# Reading a Helical Binder Against a TerB Family Protein, One Mutation at a Time

The target is a TerB family tellurite resistance protein from *Hymenobacter*, and the sequence used here may be just one domain of it.

Target sequence: MWLLNRLFSRSPVVDCLQLLHTLLAEAITLGLPPTDVQNAKEMLDDDELILCFDIIANQFDSYDIEITQAFYDLLATTGQCLNVAPSTYCFNQELIRSSTHIPKPVRQQLASLLASLQS

The site is mostly helical and rich in acid: D46, E48, D54, D61 and E94 all lie within it. Between these charges sit greasy residues (L51, I55, F91) and small or polar ones (N39, N58, S62, S87, C90).

The binder is a 94-residue minibinder made of helices.

Starting design: MEEEKIKKIKKLMYYFSLRFGFAQRMVYRELRRTDDEDVEEILESVGKLLEKIFIKFEKLEEKFKKGEGYKEIIEALEKLIEALESIVDFLFYL

The two are predicted to dock like this:
């Protein structure tokens, strides 16, 4: 009951902001560079939630920083909450222990989706 | 107000730089991974289109440094970002 009350006491808007704060805290732990951390915090202070998210997602990819499945799940959940296009964060799956992903099946699935949208 | 426009231009340029870098990395990674010559040709063409977009972005940076036409710079940046996002969407669904 105690954990359930904490999960359901927040509005949807507050939940996305909380997810983003949690994501930034985890990003710092995983080694997001201090300059990018400062930029992300400034975007949060300016209420630029999507740009803050974009900094985190893009700079992990840019620096090839290894992540965990748990971090990717948080990243994807946060992106979905913010209604960010999947293209912003889905490529970060390749950072999960760098050698464990098979991107070709994902590309084929995405190509199939593109074909279906054009019809 | 000029200060609000300057702030907006800086945010748009930062956003462009993040997404442009991402688009370039998508192209390079897919070029390394593909064994399909048709996909390779498409990716090379996308790379050239990204170069043209970047040249236009550089012109806007020069205008911004001169302190001229902030409203026009915002409008042009928004159009460049739309073009860039269309390319990212194409690459994502490729």
């Amino acid at each position: 009951m105690w954990l359930l009350n904490r999960l359901f006491s927040r509005s949807p808007v507050v939940d996305c902001l909380q997810l983003l704060h949690t994501l930034l805290a985890e990003a710092i732990t995983l080694g997001l560079p201090p300059t990018d951390v400062q930029n992300a915090k400034e975007m949060l202070d300016d209420d630029e939630l999507i740009l803050c998210f974009d900094i985190i997602a893009n700079q992990f990819d840019s620096y090839d920083i290894e992540i965990t499945q748990a971090f990717y799940d948080l990243l994807a959940t946060t992106g979905q909450c913010l209604n960010v296009a999947p293209s912003t964060y889905c490529f970060n799956q390749e950072l999960i222990r760098s050698s464990t992903h098979i991107p070709k099946p994902v590309r084929q699935q995405l190509a199939s989706l593109l074909a279906s949208l054009q019809s | 107000m000029e200060e609000e426009k300057i702030k907006k231009i800086k945010k748009l340029m930062y956003y462009f730089s993040l997404r442009f870098g991402f688009a370039q990395r998508m192209v390079y990674r897919e070029l390394r991974r593909t064994d399909d010559e048709d996909v390779e040709e498409i990716l090379e063409s996308v790379g050239k289109l990204l170069e043209k977009i970047f040249i236009k972005f550089e012109k806007l940076e020069e205008k911004f440094k001169k302190g001229e036409g902030y409203k026009e710079i915002i409008e042009a940046l928004e159009k460049l970002i739309e073009a860039l996002e269309s390319i990212v969407d194409f690459l994502f669904y490729l």

Helix 1 does most of the work. K11 pairs with the target's D46 and E48, R25 and R29 with D61, and R33 with E94. Y14, Y15, L18 and F22 sit among them, and F92 on helix 3 adds contact at S87 and C90.

Everything below, structures and outcomes alike, is inferred by computation; nothing has been measured. Each mutant is compared with the working design, the best one so far.

## K11Q

K11, near the start of helix 1, forms salt bridges with the target's D46 and E48 and rests against E48. Glutamine is polar but uncharged. With K11→Q in place, the binder plausibly binds the target worse, so the working design stays. The model gives no reliable placement for Q11. A likely reason is the lost positive charge beside two acids.

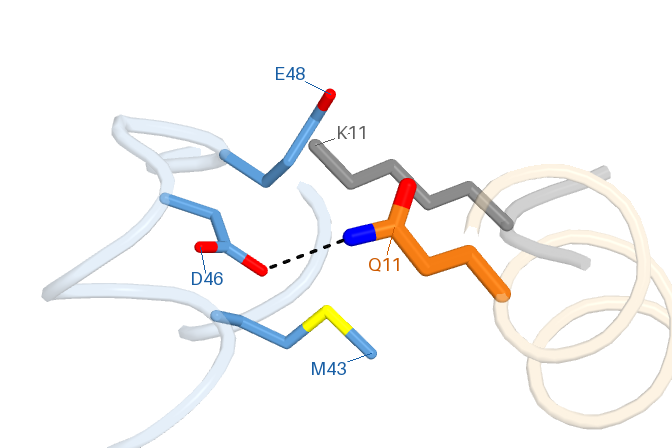
K11→Q in close-up, with the old side chain in gray, the new one in orange and the target's M43, D46 and E48 in blue. In every panel, a dashed line is a polar contact in that particular model; the text follows the consensus of the predictions, so the two can differ.

## Y14F + R25Q + F90V

Y14 hydrogen-bonds to N39 and packs against N39 and I55. R25 hydrogen-bonds to N58, pairs with D61 and covers S62. F90, on helix 3, has no steady contact with the target. If Y14→F, R25→Q and F90→V go ahead together, the working design is expected to remain the better binder. It is kept. No trustworthy pose emerges, so blame can't be divided, though losing R25's charge opposite D61 probably doesn't help.

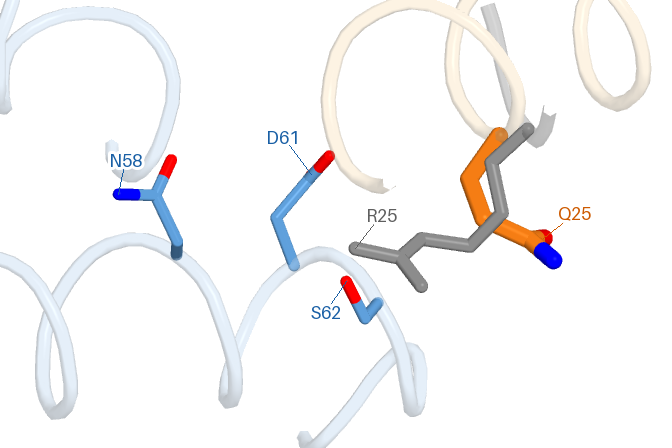
R25→Q in close-up, with the target's N58, D61 and S62.

## K11F + R29Q + R33D

All three positions carry positive charge on helix 1: K11 faces D46 and E48, R29 pairs with D61 and packs on F91, and R33 pairs with E94. Assuming the binder acquires K11→F, R29→Q and R33→D, its complex with the target is predicted to be less stable, and the working design is unchanged. The new side chains can't be placed with confidence. Together the mutations strip positive charge from an acidic surface, and D33 would bring a negative charge towards E94, a plausible source of repulsion.

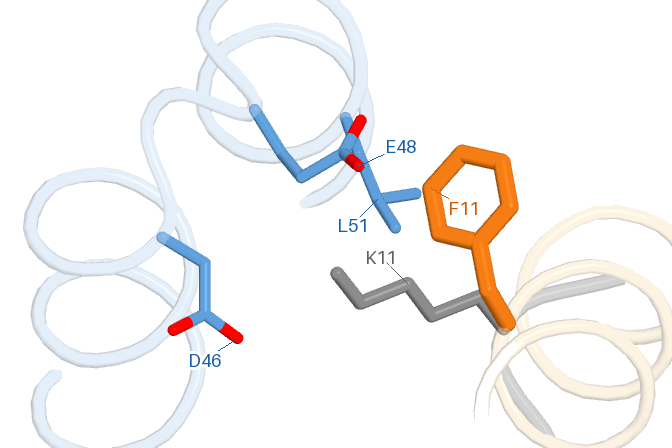
K11→F laid onto the earlier design's pose, near the target's D46, E48 and L51.

## K7Y + R25Y + F92V

K7 makes only a marginal contact with D46. R25 has its links to N58, D61 and S62, while F92 packs on S87 and C90. The model suggests that K7→Y, R25→Y and F92→V hinder recognition of the target, so the working design carries on. Again the interface isn't resolved well enough to separate the three. Tyrosine can't replace arginine's charge at D61, which may be part of the cost.

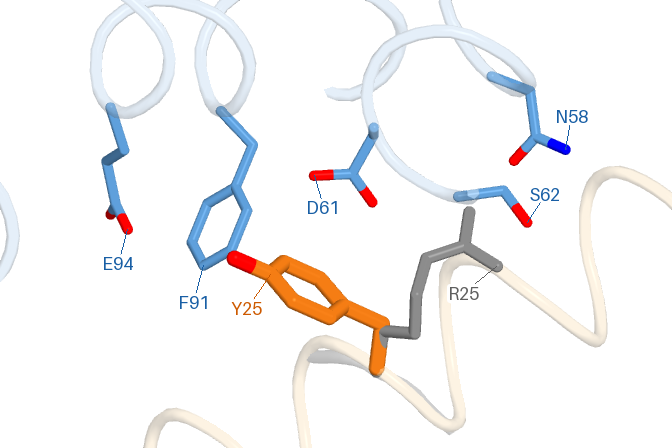
R25→Y laid onto the earlier design's pose, near the target's N58, D61, S62, F91 and E94.

## F22H + R29N

F22 packs on S87 and F91 of the target; R29 pairs with D61 and also touches F91. Introducing F22→H and R29→N is predicted to lower the binder's affinity for the target. The working design holds. Neither new residue has a dependable position. R29→N removes a charge facing D61, a reasonable suspect, but the pair leaves the effect of H22 unknown.

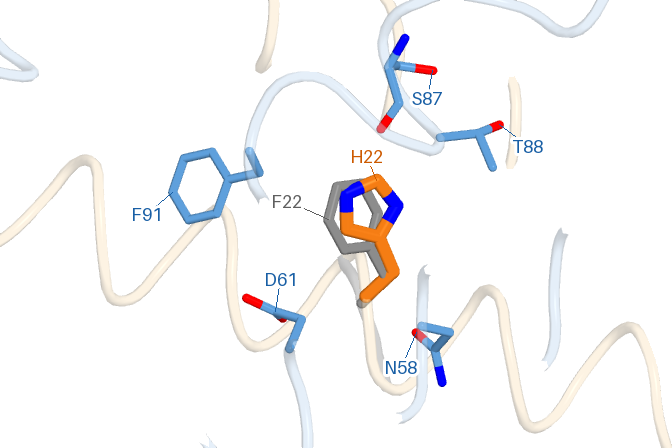
F22→H laid onto the earlier design's pose, near the target's N58, D61, S87, T88 and F91.

## L18I + R33V

L18 packs on D54, I55 and N58, and R33 makes a salt bridge with E94. With L18→I and R33→V in place, the binder plausibly binds the target worse, and the working design stays put. The contacts of I18 and V33 remain uncertain. Valine can't pair with E94, while leucine to isoleucine only changes the side chain's shape; which matters more isn't shown.

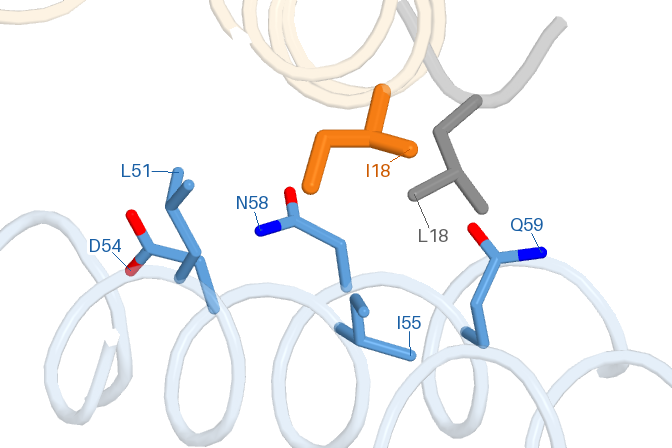
L18→I in close-up, with the target's L51, D54, I55, N58 and Q59.

## Y15Q + E41K + V88F

Y15 packs on L51. E41, on helix 2, touches nothing steadily, and V88, on helix 3, only grazes S87. If Y15→Q, E41→K and V88→F go ahead, the working design is expected to be far outperformed as a binder. This mutant becomes the working design.

The predicted pose shifts. Q15 keeps its contact with L51 and adds a hydrogen bond to D54, F88 packs on S87 and T88, and K41 still touches nothing. K11 and Y14 now reach L51, and L18 reaches Q59. The larger aromatic at 88 and the polar group at 15 plausibly both help, but they can't be credited separately.

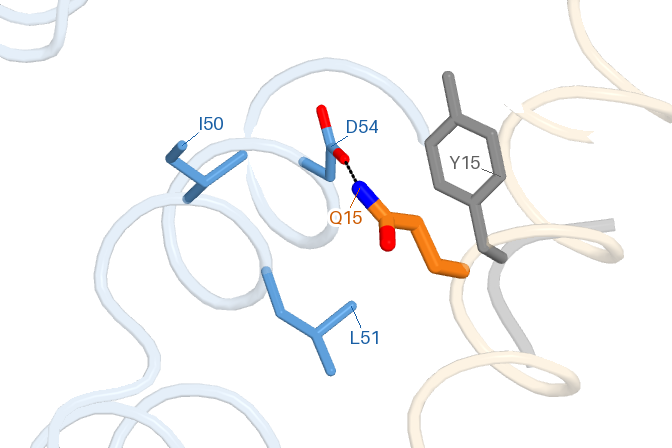
Y15→Q in close-up, with the target's I50, L51 and D54.

## R29K + F92L

In the new pose R29 still pairs with D61, and F92 packs on S87, C90 and F91. Assuming the binder acquires R29→K and F92→L, the complex is predicted to be about as stable as before, so the working design isn't replaced. K29 keeps the salt bridge and L92 keeps all three contacts. Each swap preserves the basic character of its side chain, positive or greasy, which fits the result.

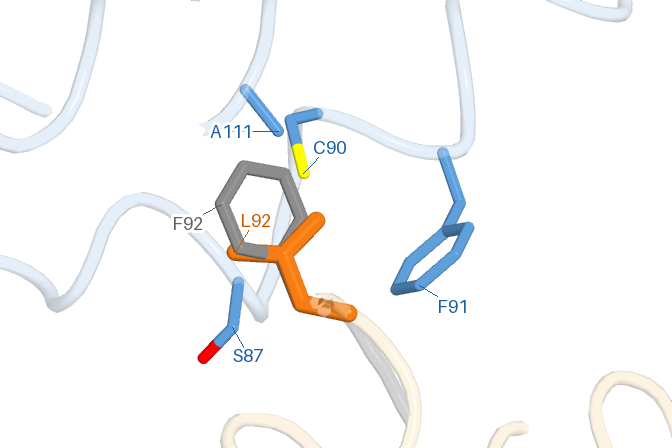
F92→L, with the old binder laid onto the new pose, near the target's S87, C90, F91 and A111.

## K11Y

K11 now packs on M43, D46, E48 and L51 while keeping its salt bridges with D46 and E48. The model suggests that K11→Y badly hinders recognition of the target; the working design is retained. Y11 has no confident placement. Tyrosine is bulky and lacks the charge that answered the two acids, a likely explanation.

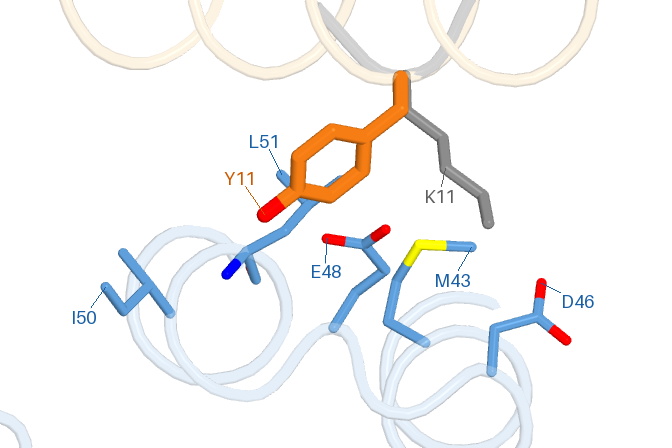
K11→Y laid onto the earlier design's pose, near the target's M43, D46, E48, I50 and L51.

## K11N + E85T

The same lysine changes again, this time alongside E85, a helix 3 residue that barely meets S87. Introducing K11→N and E85→T is predicted to raise the binder's affinity for the target, and this mutant becomes the working design.

N11 hydrogen-bonds to E48 and packs on E48 and L51. The binder's K7 now forms a salt bridge with D46, so that acid still has a positive partner, perhaps why losing K11 is tolerated. T85 makes only light contact with A85, S87 and T88 of the target, and its share of the gain is unknown.

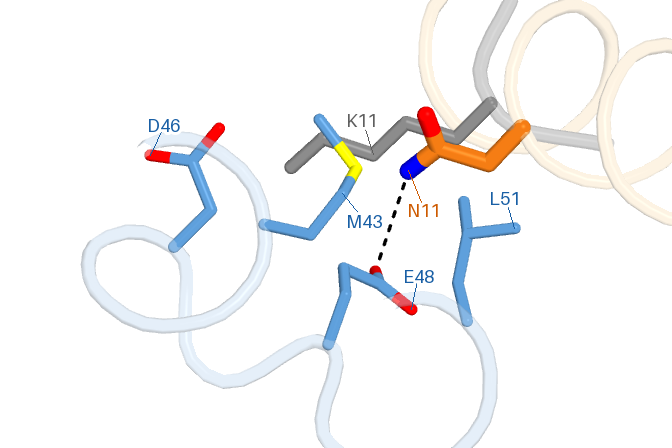
K11→N in close-up, with the target's M43, D46, E48 and L51.

## Q15W + R19E + R29P

Q15 hydrogen-bonds to D54. R19 pairs with D54 and packs on T88, and R29 pairs with D61. With Q15→W, R19→E and R29→P in place, the binder plausibly binds the target far worse. The working design remains. No firm pose is found, but E19 would set a negative charge near D54, and proline tends to disrupt helices. Either could be costly.

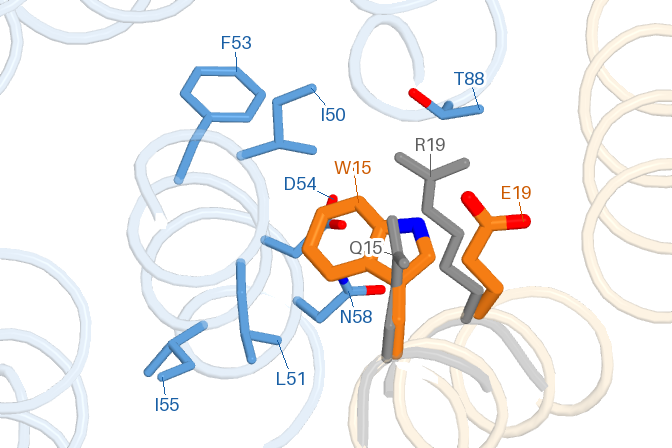
Q15→W and R19→E laid onto the earlier design's pose, near the target's I50, L51, F53, D54, I55, N58 and T88.

## F22T

F22, in the middle of helix 1, packs on N58, D61 and F91. Threonine is smaller and has a hydroxyl. If F22→T goes ahead, the working design is expected to be outperformed, and the mutant takes its place. T22 hydrogen-bonds to N58 and still packs on F91. N11 loses its packing on E48, and F92 its packing on F91. A small polar side chain seems to suit the neighborhood of N58 better than a large aromatic one.

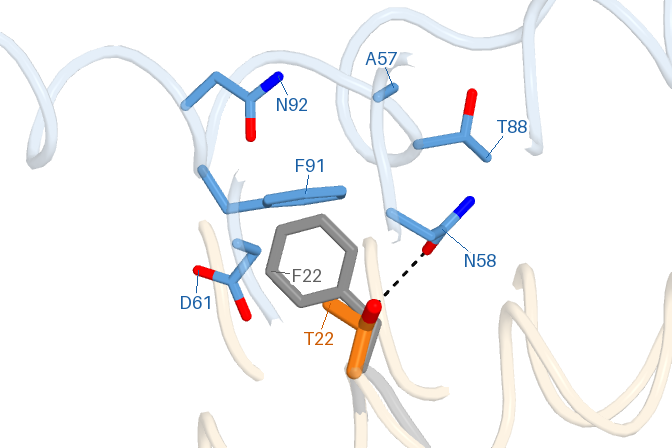
F22→T in close-up, with the target's A57, N58, D61, T88, F91 and N92.

## S17Q + E40I + I55K

S17 on helix 1 and E40 and I55 on helix 2 all lack steady contact with the target. Assuming the binder acquires S17→Q, E40→I and I55→K, the complex is predicted to be about as stable as before, and the working design is kept. The replacements don't touch the target either, which fits the flat result.

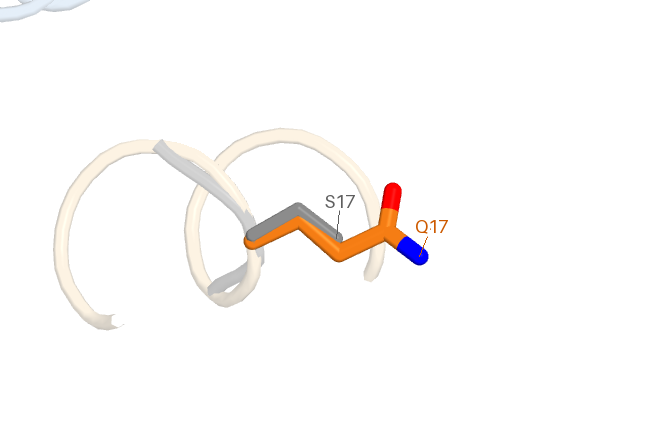
S17→Q in close-up, with no target residue near enough to be drawn.

## T22L

This mutation returns to position 22, where T22 hydrogen-bonds to N58 and packs on F91. Leucine is greasy and can't form that bond. The model suggests that T22→L severely hinders recognition of the target, leaving the working design in place.

L22 packs on T88 instead. F92 gains S87, but L18 loses Q59, R19 loses T88, and R25 loses a hydrogen bond to the backbone of N58. The missing polar contact at N58 is the simplest explanation.

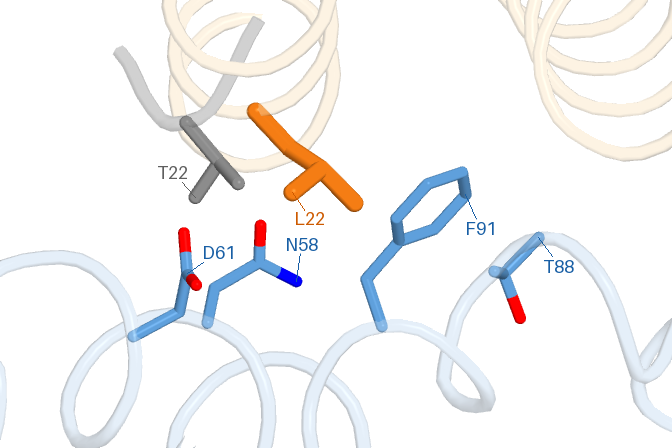
T22→L in close-up, with the target's N58, D61, T88 and F91.

## R19T + M26W + R29N

R19 pairs with D54 and packs on T88, M26 just brushes F91, and R29 pairs with D61. Introducing R19→T, M26→W and R29→N is predicted to lower affinity for the target sharply, so the working design stands. The pose is unreliable. Two positive charges facing acids disappear at once, a likely cause, though W26 could contribute.

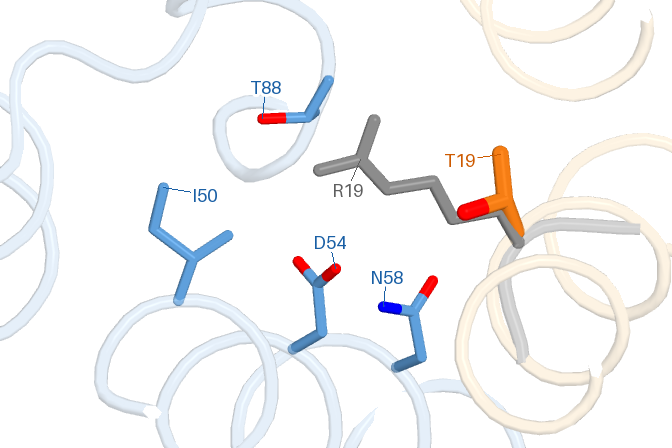
R19→T laid onto the earlier design's pose, near the target's I50, D54, N58 and T88.

## Y14H + L18F + D89M

Y14 hydrogen-bonds to N39 and packs on N39, L51 and I55. L18 packs on D54, I55, N58 and Q59, and D89, on helix 3, hydrogen-bonds to S87. With Y14→H, L18→F and D89→M in place, the binder plausibly binds the target far worse, and the working design is unchanged. None of the new side chains is placed confidently. Three contacting positions change together, so the contacts can't say which matters most; methionine, at least, can't replace the side-chain hydrogen bond of D89.

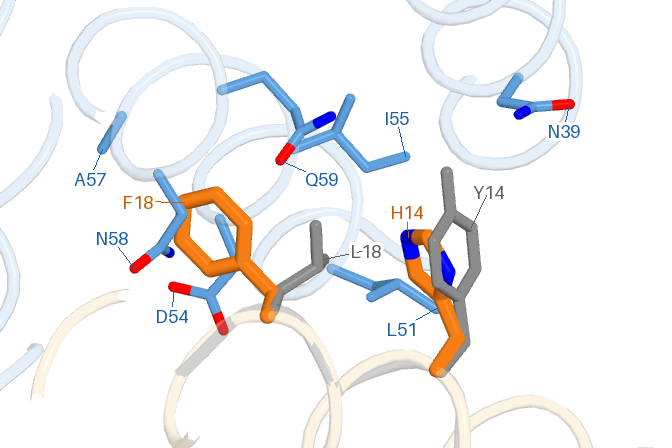
Y14→H and L18→F laid onto the earlier design's pose, near the target's N39, L51, D54, I55, A57, N58 and Q59.

## The best design

The best design overall is the one that gained F22→T, built on Y15→Q + E41→K + V88→F and then K11→N + E85→T. It is predicted to bind far better than the starting design, with a confidently modelled interface.

Final design: MEEEKIKKIKNLMYQFSLRFGTAQRMVYRELRRTDDEDVEKILESVGKLLEKIFIKFEKLEEKFKKGEGYKEIIEALEKLIEALTSIFDFLFYL

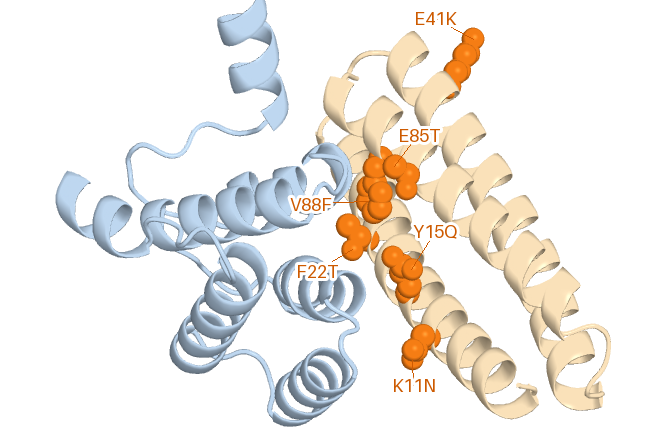
The whole final complex, with the target in pale blue, the binder in pale orange and the side chains that differ from the start as orange spheres.

## What this target wants from a binder

The predictions favor a helix 1 that answers acid with positive charge: K7 for D46, R19 for D54, R25 and R29 for D61, and R33 for E94. Every mutant that removed a charge at 19, 25, 29 or 33 fell back, though always in company with other mutations. Lysine appears acceptable at 29.

Between the charges, small or medium polar side chains do well. Threonine at 22 has the clearest support, since phenylalanine and leucine each compare poorly with it in single swaps. Glutamine at 15 and asparagine at 11 arrived in successful combinations, so their own shares are less certain. At 11, tyrosine looks poor, and glutamine did too in the original pose.

Y14 and L18 supply packing around L51 and I55, and the substitutes tried there all came in losing combinations. On helix 3, F88 packs on S87, T88 and F91, while position 92 seems to accept phenylalanine or leucine.

What to avoid, on these predictions, is negative charge facing the acids, proline within helix 1, and greasy bulk where N58 or E48 offers a polar partner. Positions that don't touch the target, such as 17, 40 and 55, offer little to gain.